# Changing a nanobody against a DUF2188 protein, round by round

The target was a DUF2188 domain-containing protein from Bacillota.

Target sequence: MPWTMNDYPNTWKNFDELERKKAIDIGNAMLKDGYKEGDVIPIATQQAKDWYKDATKDELDELKHKHITQHQKDQSANPKLNDENVHVYFEDDEWKVKTEGAKQASDTFEKKADATKRAQDIADNRGTKVIEHNKNETS

Starting nanobody (VHH), numbered sequentially along the chain: QWQLVESGGGLVQAGGSLRLSCTASGFTLSTYLNGWYRQTAGNEREWVAFILTSGSTYYADSVKGRFTISRDNAKNTVYLQMNSLKPEDTAVYYCAALDTSTVIFSWGQGTPVTVSS

Here is the predicted structure of the unmutated complex.
């Protein structure tokens, strides 16, 4: 069962808030991949400490606004989208990234390479594929 | 292009040694939590070893003392040194990297290791 900021191992009780949030984020990713809690807790603990020690202001701000339960809610709310391929396409003079079946692009970029990199990150996390489209295919 | 490329697998007799390599391209491995997993007969996936961004290492009980994980940041490569190999170590070995900022896992294609008696 995934952890939340309201339900986490006692090991993380005395962490700073963002340090704890990072431990939860790492730990939940490992649990999703099938690791057992007893193995996950010591690894996520140390990796979160190491990350937090050197984290930049931008990295901390990004974590502060991250919704760490989003993957669980996405599956229960829109499980079809979590298993779908990721499209890279050109529209409105920009390169866009969209999950198959979504109504809106999740990301936009000036360069195709940046959009492809983002799409590959998403698809790799799901175990699905990236489908790239040529500019002519969207006209 | 983002990818993890594994190498070093093969056939080896029991008691022998192999070194697996996992080279990253398109990203810098030193900011990742790196690990090796294996899938054995019966399709069970088993973690083997992790190396943290700090260099700290963790091992499954079944391989502790025989396997060593290491990272060469200059070569952007993670290694698994496997010594005193046993037939039960026969598996497909996968390299994995967890981006500690985005918390996204990346996986290699796997490299088969067969340990014969």
């Amino acid at each position: 069962m995934p952890w939340t900021m309201n339900d986490y191992p006692n090991t993380w009780k005395n962490f700073d808030e963002l340090e704890r949030k990072k431990a939860i984020d790492i730990g939940n990713a490992m649990l999703k991949d099938g690791y057992k809690e007893g193995d996950v807790i010591p690894i996520a603990t140390q990796q979160a400490k190491d990350w937090y020690k050197d984290a930049t202001k931008d990295e901390l701000d990004e974590l502060k606004h991250k919704h760490i339960t989003q993957h669980q809610k996405d599956q229960s709310a829109n499980p079809k989208l979590n298993d779908e391929n990721v499209h890279v396409y050109f529209e409105d003079d920009e390169w866009k990234v969209k999950t198959e079946g979504a109504k809106q692009a999740s990301d936009t970029f000036e360069k195709k390479a940046d959009a492809t990199k983002r799409a590959q990150d998403i698809a790799d996390n799901r175990g699905t594929k990236v489908i790239e489209h040529n500019k002519n295919e969207t006209s | 292009q983002w990818q993890l490329v594994e190498s070093g697998g093969g056939l080896v007799q029991a008691g022998g040694s192999l070194r697996l390599s996992c080279t990253a391209s398109g990203f810098t491995l030193s900011t990742y939590l790196n690990g090796w997993y294996r899938q054995t007969a019966g399709n069970e996936r088993e973690w083997v070893a992790f190396i943290l961004t700090s260099g700290s290492t963790y091992y499954a009980d079944s391989v502790k003392g025989r396997f060593t994980i290491s990272r060469d940041n200059a070569k952007n490569t993670v290694y698994l040194q496997m010594n005193s190999l046993k037939p039960e170590d026969t598996a497909v070995y996968y390299c994995a990297a967890l981006d500690t900022s985005t918390v996204i896992f990346s996986w290699g294609q796997g490299t088969p290791v067969t340990v014969s008696s």

All structures and binding effects described here were predicted by computation, and none was measured.

## Round 1: F105Y

The change F105Y, in the binder's CDR3, was predicted to be very harmful. In the starting design, which served as the first parent, F105 rested against target A29, M30 and D33. Tyrosine adds only a hydroxyl, yet the variant could not be placed reliably on the target. A polar tip may have been hard to accommodate in this parent's arrangement.

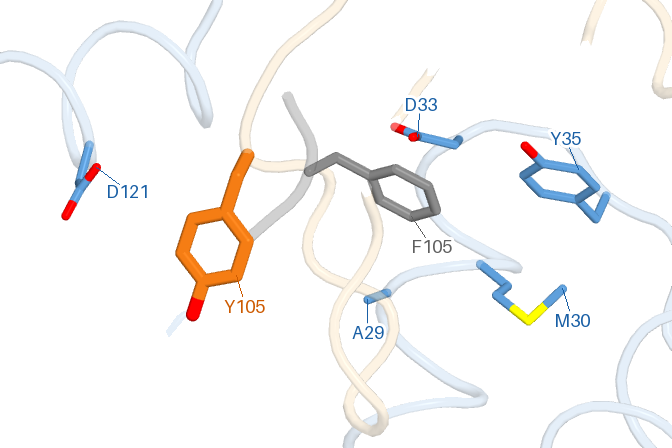
F105Y overlaid on the parent's pose, with the old side chain gray, the new one orange, and target residues including A29, M30 and D33 blue. Only one of the repeated predictions is pictured each time, with dashes for its possible hydrogen bonds; a bond that most other predictions lack is treated as absent in the text.

## Round 2: L33K/S101A

Pairing L33K in CDR1 with S101A in CDR3 was computed to be strongly unfavorable. Binder L33 had lain against target I43, and the backbone of S101 had hydrogen-bonded to target K22. No dependable complex emerged. Alanine retains the backbone groups, so a charge beside hydrophobic I43 seemed the likelier problem, although neither change was tested alone.

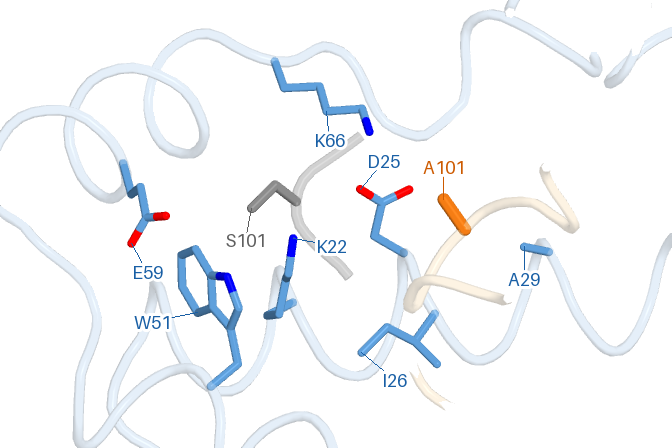
S101A on the parent's pose, with target K22, D25, I26 and K66.

## Round 3: S101V/V103K

With S101V/V103K in CDR3, the design was far inferior by the score. The parent's V103 had leaned on target D25, close to the bond between binder S101 and target K22. Lysine might seem a natural partner for aspartate, but the variant's position was too uncertain to support a salt bridge.

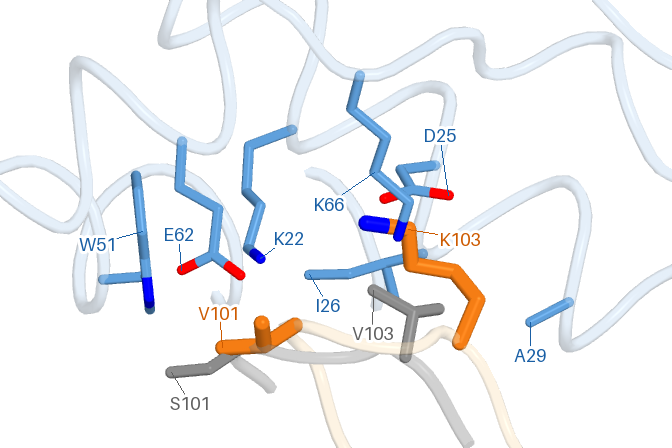
S101V/V103K superimposed on the parent's pose, near target K22, D25 and E62.

## Round 4: S101I/V103I

S101I/V103I was predicted to be harmful. Both CDR3 side chains became larger and more hydrophobic where the parent had met the charged target residues K22 and D25. Without a trustworthy pose for the variant, contacts could not explain the decline.

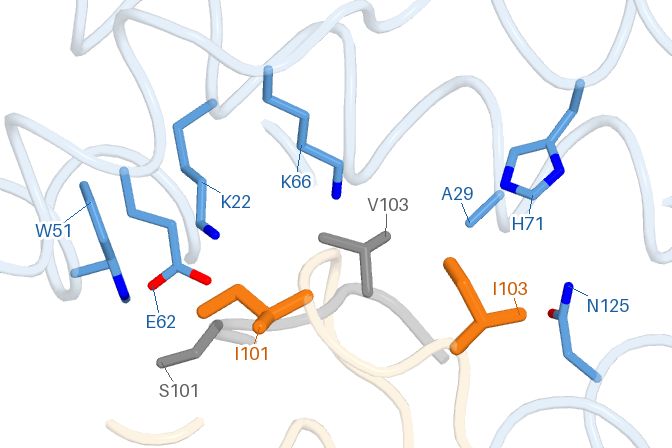
S101I/V103I laid over the parent's pose, with target K22, A29, K66 and H71.

## Round 5: T100Q/T102Y

The CDR3 pair T100Q/T102Y was computed to be highly unfavorable. Binder T100 had touched target Q47 and made a backbone hydrogen bond to K22, while the backbone of binder T102 had bonded to target K66. Threonine branches near the backbone and restricts its shape, so replacing both may have disturbed the loop. The new contacts could not be established.

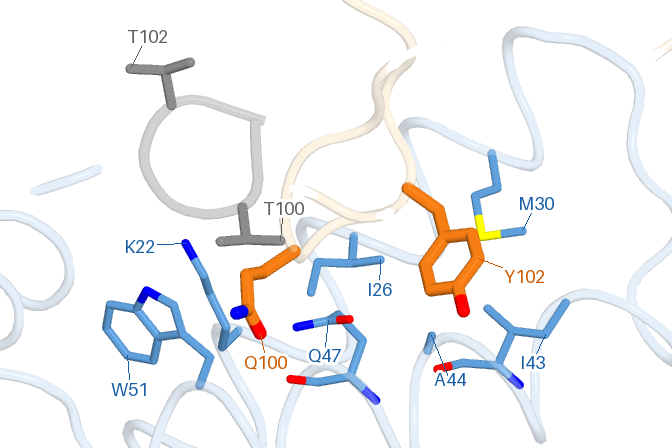
T100Q/T102Y on the parent's pose, among target K22, I26, M30, Q47 and W51.

## Round 6: Y58N/S101R

By the score, Y58N/S101R was inferior to the parent. Y58, in CDR2, had covered target I43, and binder S101 had reached target K22 through its backbone. Small, polar asparagine would be expected to cover isoleucine less well than a ring does, but the pose was uncertain and this round could not separate the two changes.

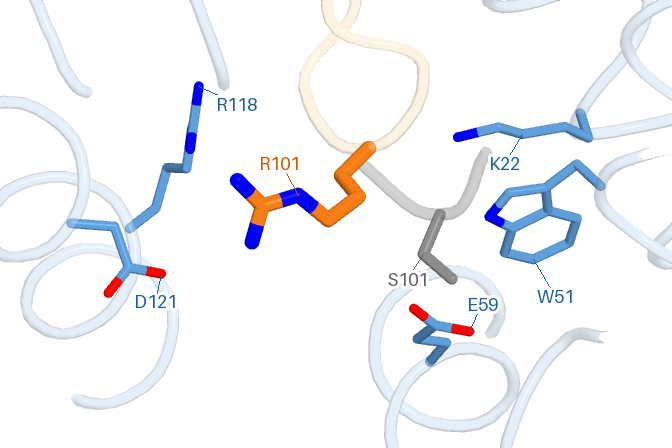
S101R with target K22, W51, E59, R118 and D121.

## Round 7: S54H/V103N

Together, S54H in CDR2 and V103N in CDR3 were predicted to be harmful. Binder S54 had hydrogen-bonded to target D50, and V103 had contacted target D25. Both replacements can form hydrogen bonds, but no reliable complex showed them doing so. Histidine may have been too bulky for the serine's place.

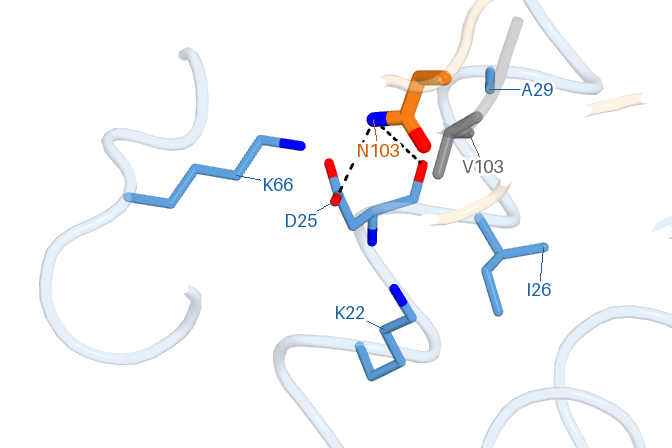
V103N with target K22, D25, I26, A29 and K66.

## Round 8: L33I/V103D

L33I/V103D was computed to be unfavorable. The first change altered the branching of the CDR1 side chain against target I43, and the second put an acid where CDR3 had met target D25. Repulsion between the aspartates was a plausible cause, though the variant's placement remained unresolved.

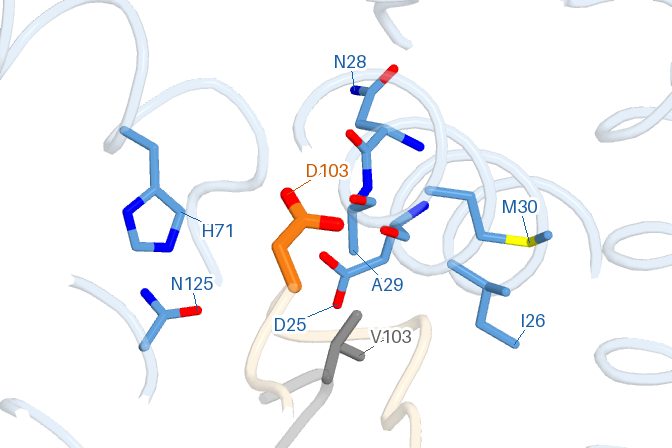
V103D overlaid on the parent's pose, near target D25, I26, A29 and H71.

## Round 9: L33W/T53Y

The L33W/T53Y variant was far inferior by the score. T53, in CDR2, had nestled against target Q47 and hydrogen-bonded to it through both backbone and side chain, while binder L33 had met target I43. Two large rings may have crowded this target helix. No convincing pose resulted, and the starting design remained the parent.

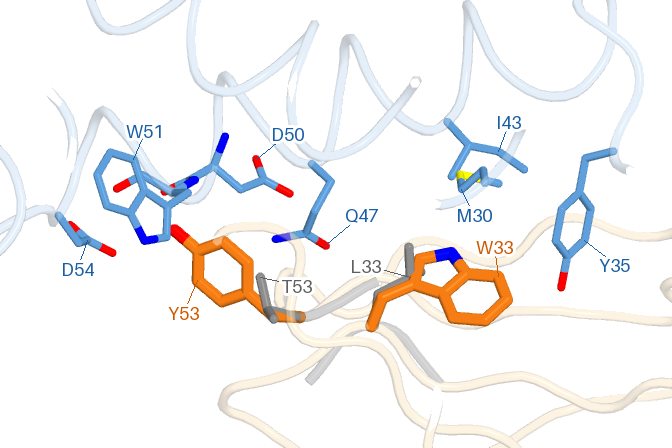
L33W/T53Y on the parent's pose, with target Y35, I43, Q47 and D50.

## Round 10: S101R

On its own, S101R was predicted to be harmless, leaving the design about level with the parent. The serine's backbone bond to target K22 gave way to glancing contacts with K22, E59, E62 and K66. The binder shifted, and its F105 gained contact with target Y35. The change was not kept, but its neutrality pointed to Y58N as the likely liability in round 6.

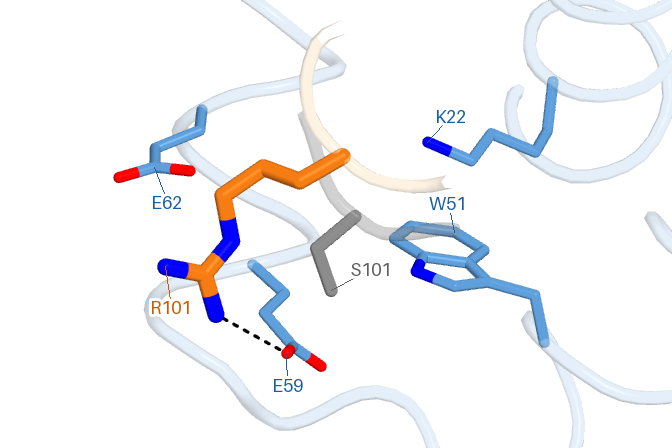
S101R with target K22, W51, E59 and E62.

## Round 11: T53S/S101R

T53S/S101R was computed to be unfavorable, and its pose was unreliable. Because S101R alone had made little difference, T53S was probably responsible. Serine keeps a hydroxyl that could bond to target Q47 but lacks threonine's methyl group, which may have supplied packing or held that hydroxyl in position.

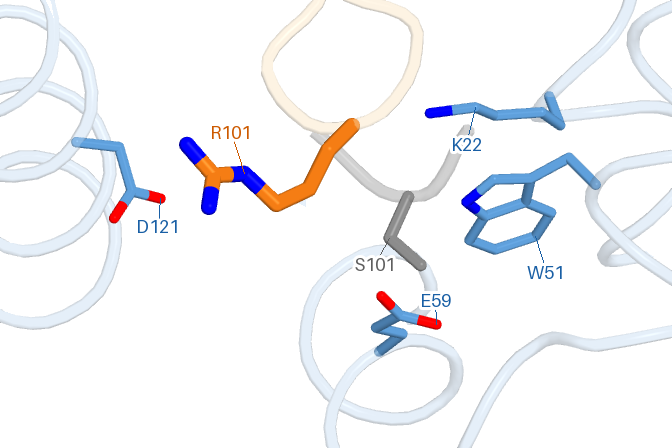
S101R with target K22, W51, E59 and D121.

## Round 12: S54G/F105Y

The S54G/F105Y variant was far superior by the score and became the parent. It sat on the target in a different pose. In CDR2, G54 used its backbone to bond to target D50, the serine's former partner. In CDR3, the ring at 105 left target A29, M30 and D33 to lie against I122 and N125.

F105Y alone had been predicted to be very harmful, so its effect appeared to depend on context. Glycine's flexibility may have permitted an arrangement that suited the tyrosine. S54G was never tested alone, however, and the gain belonged to the pair.

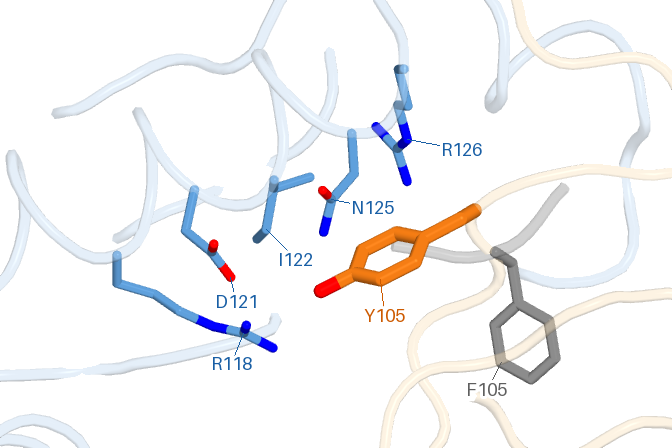
F105Y with the old binder laid onto the new pose, near target R118, I122 and N125.

## Round 13: Y58R/T102Y

Against the new parent, Y58R/T102Y was predicted to be very harmful. Binder Y58 had rested on target P42 and I43, whereas T102 had only grazed target I26, A29 and M30. The variant could not be positioned with confidence. Arginine may have suited the nonpolar patch poorly, but T102Y had also been part of the large decline in round 5, so either could have contributed.

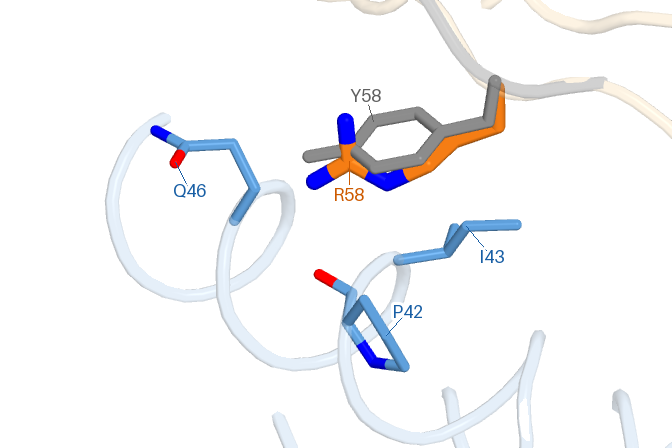
Y58R on the parent's pose, beside target P42, I43 and Q46.

## Round 14: G54P/S56G

The CDR2 pair G54P/S56G was computed to be strongly unfavorable. Binder G54 had made a backbone bond to target D50, and S56 had lightly brushed target Q46. Proline stiffens the backbone and has no amide hydrogen to offer an aspartate, which could explain the result. With no dependable pose, a contribution from S56G also remained possible.

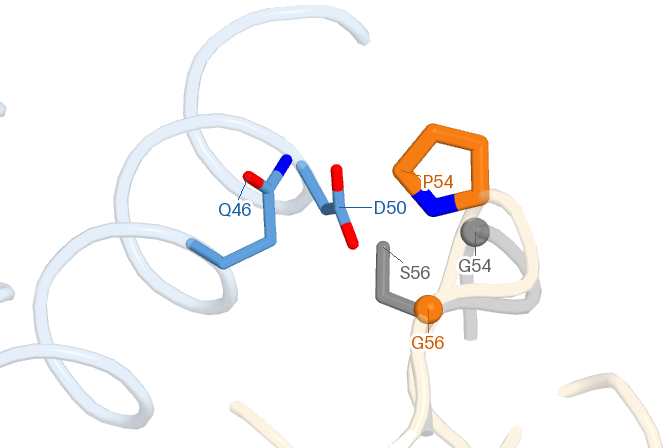
G54P/S56G superimposed on the parent's pose, with target Q46 and D50.

## Round 15: Y58F/V103Y

Y58F/V103Y was predicted to be helpful, and both changes were carried forward. In CDR2, F58 preserved the ring's contacts with target P42 and I43 and added Q46. In CDR3, V103 had only skimmed target S106, R118 and R126. Y103 instead settled against target D25, I26, A29 and H71, hydrogen-bonding to D25 and the backbone of I26. A ring with a polar tip seemed well matched to this mixed surface, although the changes were not separated.

As the pose shifted, binder T53, T100 and T102 gained backbone bonds to target Q47, K22 and R118, respectively. The binder also gave up L33's contact with target Q47, D99's salt bridge to target R118 and T100's side-chain bond to target K22.

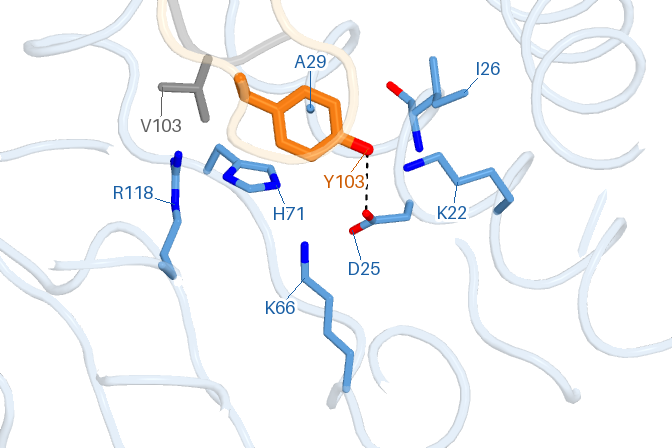
V103Y among target D25, I26, A29 and H71.

## Round 16: T100I

The single CDR3 change T100I was computed to be favorable and joined the parent. Isoleucine kept the backbone bond to target K22 and the contact with Q47, and it also reached W51. Replacing a hydroxyl with hydrocarbon next to tryptophan probably improved the packing enough to outweigh the loss of binder T102's backbone bond to target R118.

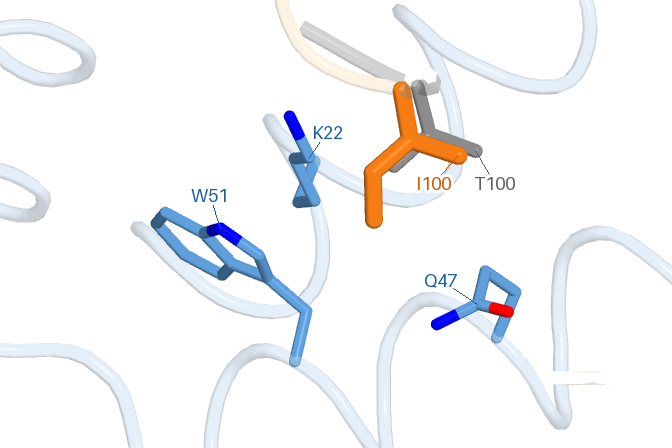
T100I with the old binder laid onto the new pose, beside target K22, Q47 and W51.

## Round 17: T53Y/Y105L

By the score, T53Y/Y105L was far inferior to the parent. Binder T53 had held target Q47 through packing and hydrogen bonds. Binder Y105 by now lay against target D33, S76 and A77, bonding to D33 and Y35 through its side chain and to S76 through its backbone. Leucine cannot make those side-chain bonds, and tyrosine at 53 may have been too large, as suspected in round 9. The uncertain pose left both explanations open.

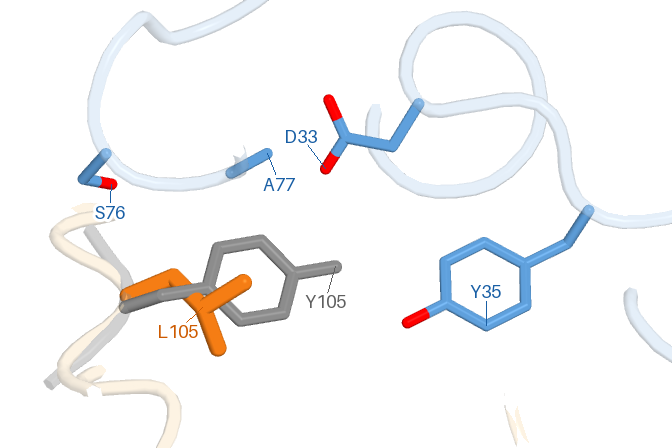
Y105L on the parent's pose, with target D33, Y35, S76 and A77.

## Round 18: L33M/Y103V

L33M/Y103V was predicted to be harmful and was not kept. In CDR1, methionine made the same faint contacts with target I43 and Q47 as leucine. Valine at 103 lost the tyrosine's hydrogen bonds and packing, and merely brushed target R118 and R126.

The pose shifted, restoring binder D99's salt bridge to target R118 and bringing binder I100 and T102 against target I26 and M30, respectively. However, binder Y37 lost its packing against target Y35, and T53 lost its bonds to target Q47. The contacts suggested that removing Y103 was the main cost, though L33M could not be excluded.

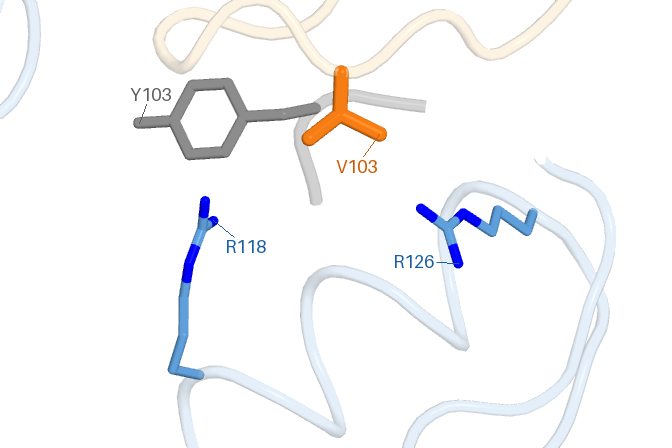
Y103V with the old binder laid onto the new pose, near target R118 and R126.

## The resulting design

The best design came from round 16. It carried S54G/Y58F/T100I/V103Y/F105Y and was far superior to the start by the score.

Final sequence: QWQLVESGGGLVQAGGSLRLSCTASGFTLSTYLNGWYRQTAGNEREWVAFILTGGSTFYADSVKGRFTISRDNAKNTVYLQMNSLKPEDTAVYYCAALDISTYIYSWGQGTPVTVSS

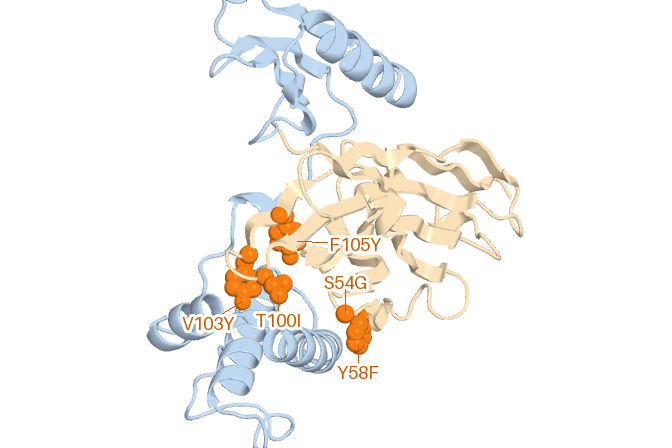
The whole final complex, with the target pale blue, the binder pale orange and the side chains that differ from the start as orange spheres.

## What this target wants from a binder

The predictions favored a CDR2 that fitted closely along the target helix from P42 to D50. That meant an aromatic ring at binder position 58 over target P42 and I43, threonine at 53 for target Q47, and glycine at 54 presenting its backbone to target D50. Binder F50 and L52 extended this surface. Framework Y37 and W47 met target Y35, and framework W107 met target S76 and K80, though none of these supporting positions was varied.

In CDR3, the predictions favored hydrophobic isoleucine at 100 against target Q47 and W51, and tyrosines able both to pack and to hydrogen-bond: Y103 at target D25 and I26, and Y105 at target D33 and Y35. Y105 was favored only in designs that also had G54.

They disfavored designs with a nonaromatic polar residue at 58, a smaller or much larger one at 53, proline or histidine at 54, lysine or tryptophan at 33, tyrosine at 102, or a charge at 103. These warnings came from paired changes, so they are best treated as tentative and checked again whenever the modelled pose moves.